# Side-chain edits to a minibinder against a clostridial DUF4912 protein

The surface covered by the binder was a stretch of β-strands and adjoining loops on a DUF4912 domain-containing protein from Clostridium. It presented tyrosine rings and aliphatic side chains among polar and charged groups. The binder, 70 residues long, faced it mainly with its first and third helices.

Target sequence, possibly a single domain of the protein: MNSTKSKIVLMVQSARRVYCYFSVSPLFIKEFSDKHGEALWNGSKPVLKVYELHGNEENEIESIFIDTFADNWYIDLNKDAIDILVKLKRLLPDNTYIDVATSNKVTTPRMVESQDTSVYYKDIKE

Starting binder: QSRLTREDRIFGAIFRLAHEEFEEASERGASADEVFERFKERLESLFRENGLRPDAYMFDQFREAFIFAQ

In silico complex, binder last:
């Protein structure tokens, strides 16, 4: 099922670090290459764009050029207790972006005075 | 550029392994609940063997991520 669809899955590791796992489906690449040429894809660069969420607004807070063949990445954040998602994109040689996949939404916990396990999962509700 | 500790690499490897097992089981028609129940004890053991402390937030997150990835 997921082998036919590009995906990026986002998980919280800590208050200021998230982890994602991602892949580009062969069908997506074939459809892109059939329409625009294989060379345009081969010249493109993978990028992770991190968005902070406020209601229905998405505000880009980080743009990360990742290793060409990476299938996972750790992302350090400047603050805690935020709602975010990450988009996997490709920067084409003509300096335009294409969207490959959009992650689930996550809420990072607050870095508070207590560090026990119960505080972490309770803090995501604040 | 992340600075990856040993803990960070173990964390990521375990979650990626679990995602791969979920995708494989989902292709066979297993539900997220079935995969989670089978993998839960193994996941806890893997974290603890590597000096990590799993919590309920992490397991809920794991389950939600697998449902999303369908």
């Amino acid at each position: 099922m997921n082998s036919t669809k590009s995906k990026i899955v986002l998980m919280v590791q800590s208050a200021r670090r998230v982890y994602c796992y991602f892949s580009v489906s062969p069908l997506f690449i074939k459809e892109f290459s059939d329409k625009h040429g294989e060379a345009l894809w081969n010249g493109s660069k993978p990028v992770l764009k991190v968005y902070e969420l406020h209601g229905n607004e998405e505000n880009e807070i980080e743009s990360i050029f990742i290793d060409t063949f990476a299938d996972n990445w750790y992302i350090d954040l400047n603050k805690d207790a935020i709602d975010i998602l990450v988009k996997l994109k490709r920067l084409l040689p003509d300096n335009t972006y294409i969207d490959v996949a959009t992650s689930n939404k996550v809420t990072t916990p607050r870095m508070v005075e207590s560090q026990d396990t119960s505080v972490y999962y309770k803090d995501i509700k604040e | 550029q992340s600075r990856l500790t040993r803990e960070d690499r173990i964390f990521g490897a375990i979650f990626r392994l679990a995602h791969e097992e979920f995708e494989e089981a989902s292709e066979r028609g297993a539900s997220a609940d079935e995969v989670f129940e089978r993998f839960k004890e193994r996941l806890e053991s893997l974290f603890r063997e590597n000096g990590l402390r799993p919590d309920a937030y992490m397991f809920d997150q794991f389950r939600e991520a697998f449902i999303f990835a369908q």

All structures here were modeled rather than measured, so every effect on binding is a prediction. Each round edited the current lead, initially the starting binder, and was compared with it.

## Round 1: E23L + Q61V

The calculation disfavored E23L + Q61V, and no reliable pose emerged. Binder Glu23 had formed a salt bridge with target Lys7, while binder Gln61 had packed against target Met11 and Val12 and hydrogen-bonded to the Val12 backbone. Neither aliphatic replacement could supply those polar interactions, though their separate costs were unresolved.

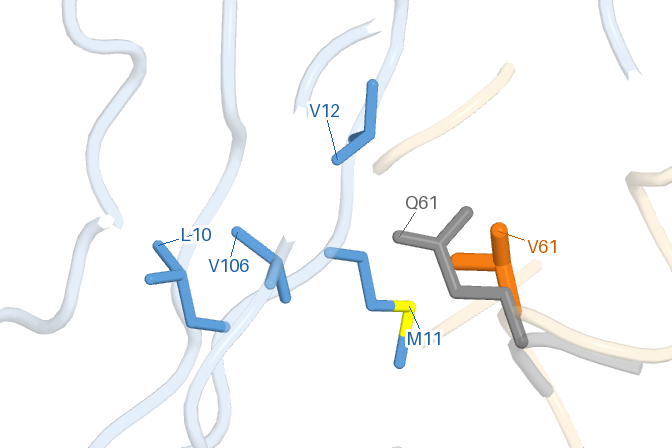
Q61V, overlaid on the earlier pose, near target Leu10, Met11, Val12 and Val106, with the old side chain gray, the new one orange and target residues blue. Each close-up shows one of several predicted models, with close polar atoms joined by dashes; the description keeps to bonds found in a majority of the models.

## Round 2: F15Y + A69N

F15Y + A69N was strongly disfavored and could not be placed with confidence. In helix 1, Phe15 had rested on target Met11 and Tyr19; near the binder's C-terminus, the Ala69 backbone had hydrogen-bonded to target Asn2. Both edits added polar groups, which may have been costly to bury.

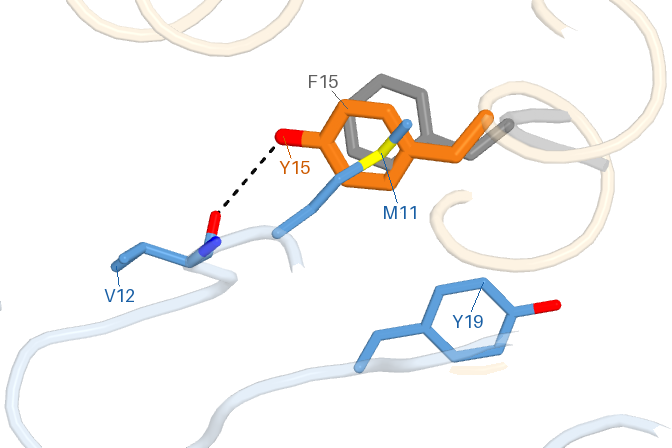
F15Y beside target Met11, Val12 and Tyr19.

## Round 3: E27Q

E27Q left the prediction essentially unchanged and was not kept. Glu27, in helix 1, had only grazed target Met1, and glutamine made no persistent contact. Charge at this peripheral position appeared to matter little.

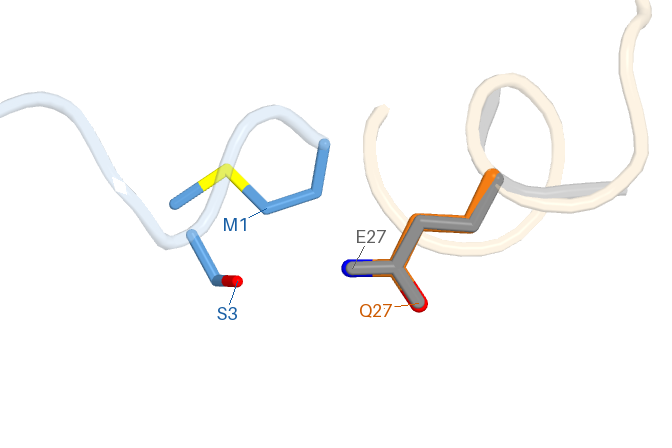
E27Q near target Met1 and Ser3.

## Round 4: F68T

The calculation disfavored F68T. Phe68, in helix 3, had lain against target Ser103 and Asn104, whereas threonine only brushed Asn104. The binder shifted, and its Gln61 lost the hydrogen bond to the target Val12 backbone. The broad ring probably helped seat this helix.

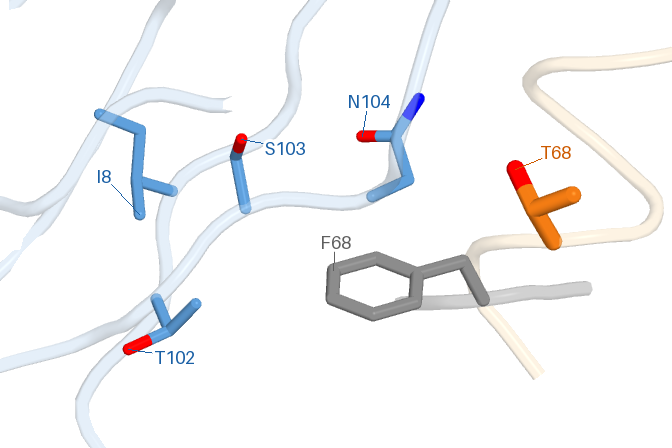
F68T with target Ile8, Thr102, Ser103 and Asn104.

## Round 5: H19D + F68L

H19D + F68L was heavily disfavored, leaving the binding mode uncertain. His19, in helix 1, had held no stable contact, while binder Phe68 had covered target Ser103 and Asn104. Leucine may have been a poor substitute for the flat ring, but the new negative charge could also have contributed.

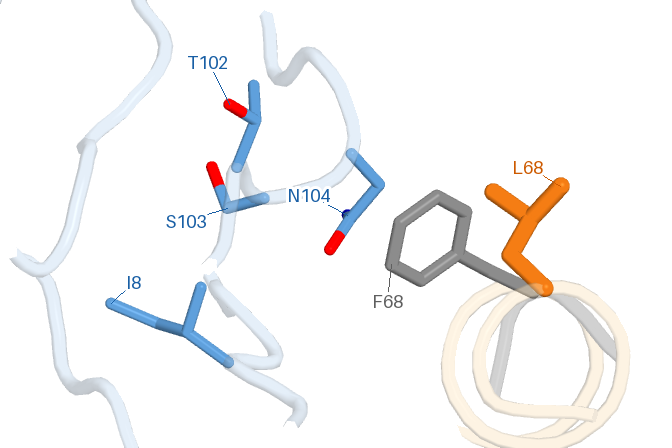
F68L with target Ile8, Thr102, Ser103 and Asn104.

## Round 6: F15T + E20R

F15T + E20R was favored by the calculation and became the current lead. Binder Phe15 had packed on target Met11 and Tyr19; the smaller threonine met Tyr19 and Tyr21, and binder Phe11 now reached Met11. Binder Ser2 gained a hydrogen bond to target Asp76, while binder Arg16 lost its salt bridge to target Asp71.

Position 20 made no lasting contact as either residue. Repacking around Thr15 was therefore a plausible explanation, although the charge reversal could not be excluded.

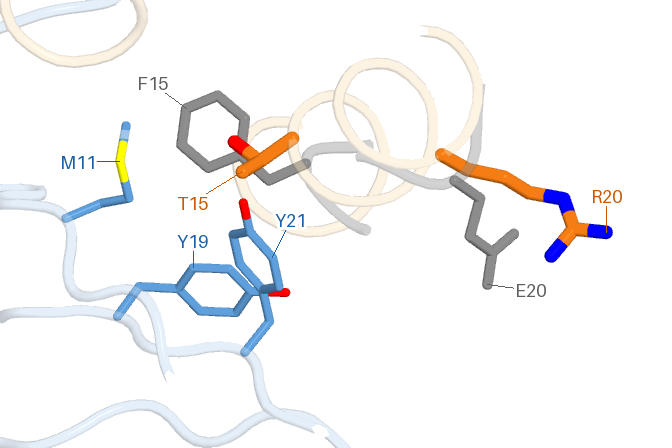
F15T + E20R with target Met11, Tyr19 and Tyr21.

## Round 7: F66R + F68L

The calculation weighed heavily against F66R + F68L, which yielded no dependable pose. Binder Phe66 had not engaged the target, so arginine may have disturbed the packing of helix 3 within the binder. Binder Phe68 again gave up the ring that covered target Ser103 and Asn104. F68L had now appeared in two strongly disfavored pairs, but never alone.

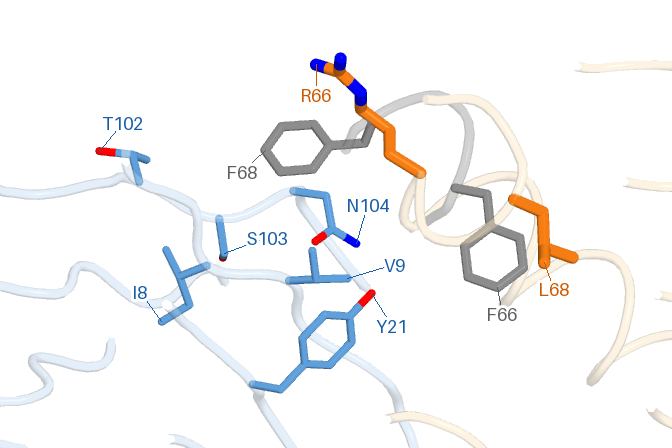
F66R + F68L, overlaid on the earlier pose, with target Ile8, Val9, Tyr21, Thr102, Ser103 and Asn104.

## Round 8: S2R + L4G

S2R + L4G was disfavored. In the binder's N-terminal loop, Ser2 had hydrogen-bonded to target Asp76 and Leu4 had packed on target Tyr74; neither replacement held a contact. The pose moved, and binder Gln1 left target Trp73. Glycine, lacking a side chain, may have loosened the loop, though its effect was not isolated.

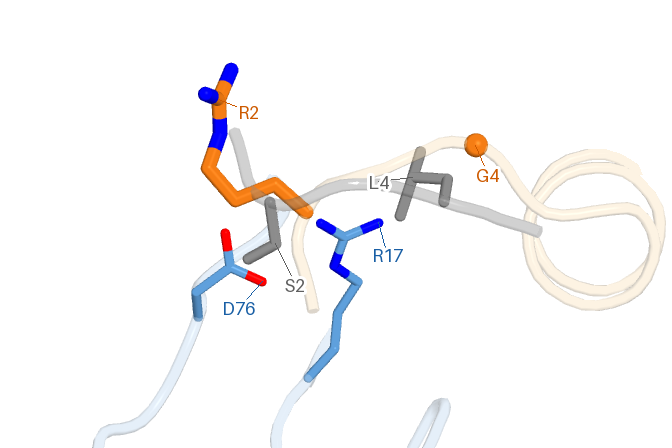
S2R + L4G near target Arg17 and Asp76, with the old binder overlaid on the new pose.

## Round 9: A69L

The calculation favored A69L, and the edit was carried forward. At the end of helix 3, alanine had scarcely reached target Lys7 and Val9, whereas leucine packed against both. The longer nonpolar side chain apparently filled space beside the valine and the aliphatic stem of the lysine.

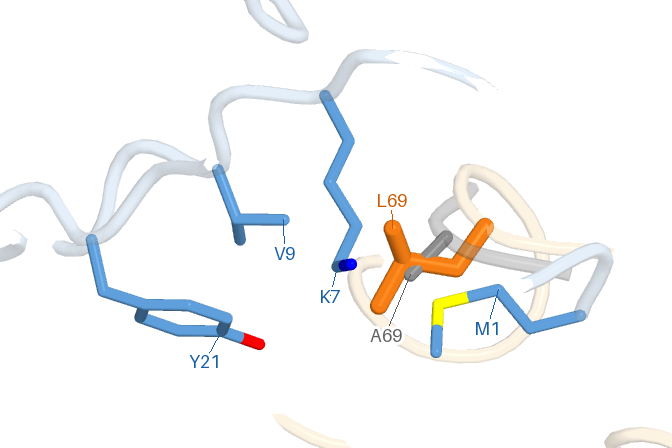
A69L with target Met1, Lys7, Val9 and Tyr21.

## Round 10: S2P + L52F

S2P + L52F was favored and became the current lead. Proline gave up the hydrogen bond from binder Ser2 to target Asp76, and loop position 52 had no regular target contact before or after. Elsewhere, binder Gln1 gained a hydrogen bond to the target Tyr74 backbone. Binder Arg16 traded its hydrogen bond to target Tyr19 for packing on Tyr21 and a restored salt bridge with Asp71. Any benefit seemed indirect, perhaps through loop conformation, and could not be assigned to either edit.

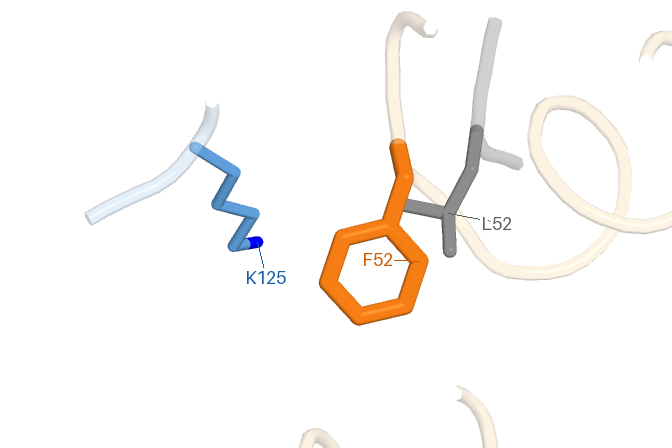
L52F near target Lys125.

## Round 11: Q61F

Q61F was disfavored by the calculation. In helix 3, phenylalanine still touched target Val12 but lost glutamine's packing on Met11 and its hydrogen bond to the Val12 backbone. Binder Tyr57 also lost its hold on target Val12 and the Thr107 backbone. As in the valine-containing pair earlier, the result suggested that this site needed a side chain able to hydrogen-bond.

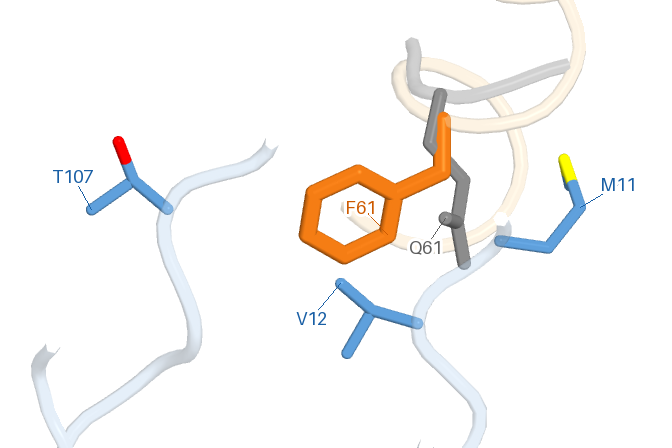
Q61F with target Met11, Val12 and Thr107.

## Round 12: Q1E

The calculation also disfavored Q1E. The binder's terminal glutamine had packed on target Trp73 and Tyr74 and hydrogen-bonded to the Tyr74 backbone. Glutamate maintained none of this, and new contacts elsewhere did not compensate. Although similar in shape, it is charged and lacks the amide donor, which may have suited this aromatic patch poorly.

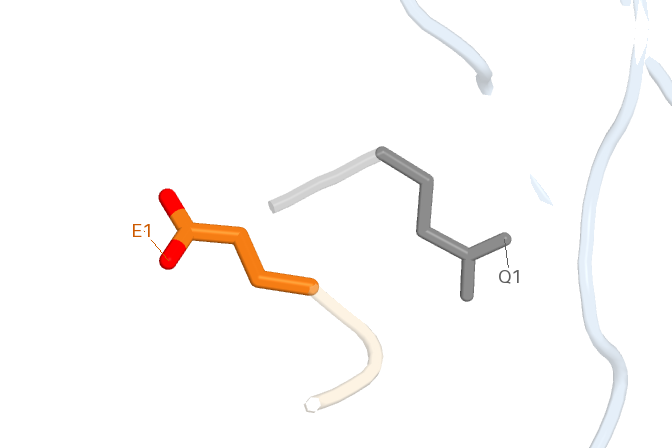
Q1E, with the old binder overlaid on the new pose and no target residue close enough to draw.

## Round 13: H19V

H19V was favored and joined the current lead. By this stage, binder His19 had hydrogen-bonded to target Lys7 and Tyr21 and packed on Tyr21. Valine kept the Tyr21 packing and added target Met1.

The pose shifted: binder Glu7 reached target Tyr121, binder Glu23 bonded to the target Met1 backbone, and binder Arg16 regained its bond to target Tyr19 while losing Asp71. A compact nonpolar group may have let helix 1 settle better, outweighing the lost polar contacts.

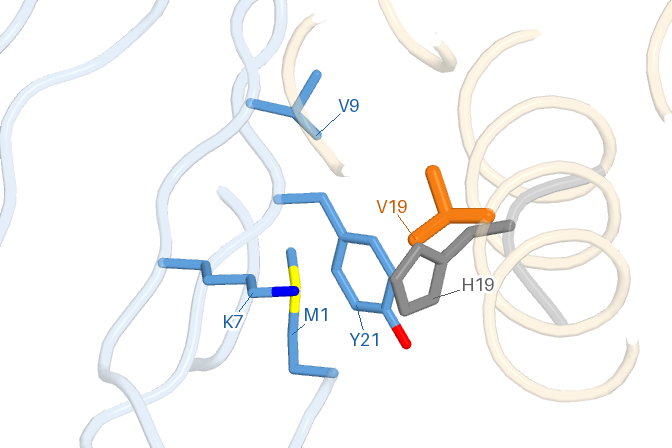
H19V with target Met1, Lys7, Val9 and Tyr21.

## Round 14: D8E

The calculation was indifferent to D8E, and the binder retained aspartate. Both acids, in helix 1, formed a salt bridge with target Arg17, packed on target Tyr74 and made a backbone hydrogen bond with it. Glutamate lost the bond to target Gln13 but added packing on Arg17. The preserved charge probably accounted for the tolerance.

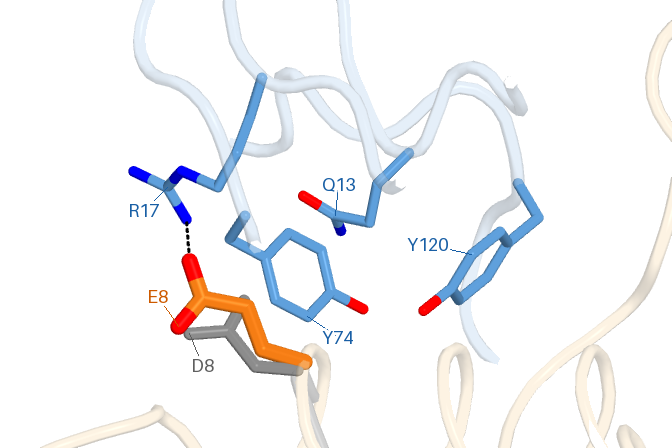
D8E with target Gln13, Arg17, Tyr74 and Tyr120.

## Round 15: M58Q + F59L

M58Q + F59L was neither favored nor disfavored, and was set aside. In helix 3, Met58 had only skimmed target Val12 and Phe59 had made no consistent contact. Neither replacement engaged the target, so little was at stake at the interface.

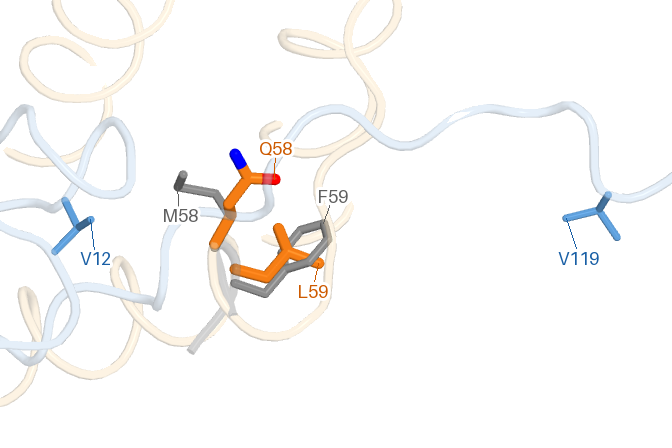
M58Q + F59L near target Val12 and Val119.

## Round 16: P54L

P54L was strongly disfavored by the calculation. Binder Pro54 had made only glancing contact with target Val119, which leucine lost, and binder Arg53 stopped packing on target Lys122. These changes did not explain so large an effect. Proline may have shaped the loop leading into helix 3.

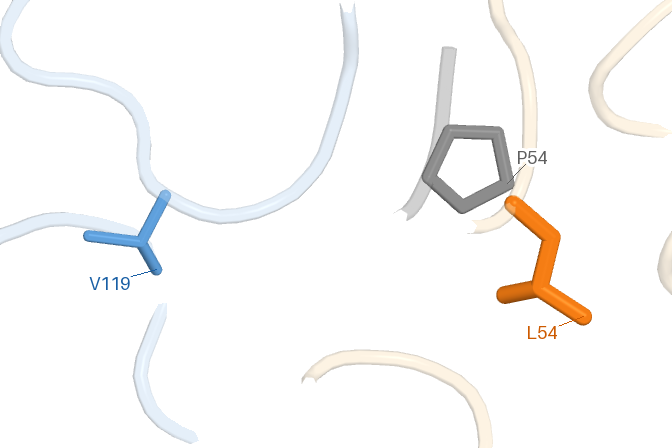
P54L near target Val119.

## What the target wanted from a binder

The best design came from round 13 and carried S2P + F15T + H19V + E20R + L52F + A69L. It was strongly favored over the starting binder, and its interface was predicted with confidence.

Final binder: QPRLTREDRIFGAITRLAVREFEEASERGASADEVFERFKERLESLFRENGFRPDAYMFDQFREAFIFLQ

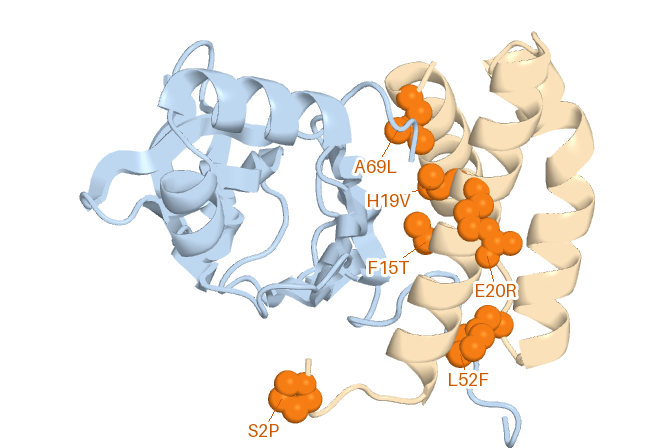
The final complex, with the target pale blue, the binder pale orange and side chains differing from the start as orange spheres.

Along helix 1, the predictions favored compact side chains facing the target's tyrosines: valine at 19 against Tyr21 and, less certainly, threonine at 15 against Tyr19. Either acid served at position 8, opposite target Arg17. Binder Phe11 covered target Met11, Val12, Gln13 and Tyr19, although it was never varied.

Along helix 3, they favored glutamine at 61 to bond with the target Val12 backbone, an aromatic ring at 68 over target Ser103 and Asn104, and leucine at 69 beside target Lys7 and Val9. In the loops, they favored a neutral amide at position 1 against target Trp73 and Tyr74, and proline at 54. Binder positions 27, 58 and 59 tolerated the replacements tried.

The predictions argued against an acid at position 1, a nonpolar residue at 61, a smaller side chain at 68 and leucine at 54. Evidence from paired edits alone also advised caution over stripping Leu4 or Glu23 from the binder, or introducing Tyr15, Asp19, Arg66 or Asn69.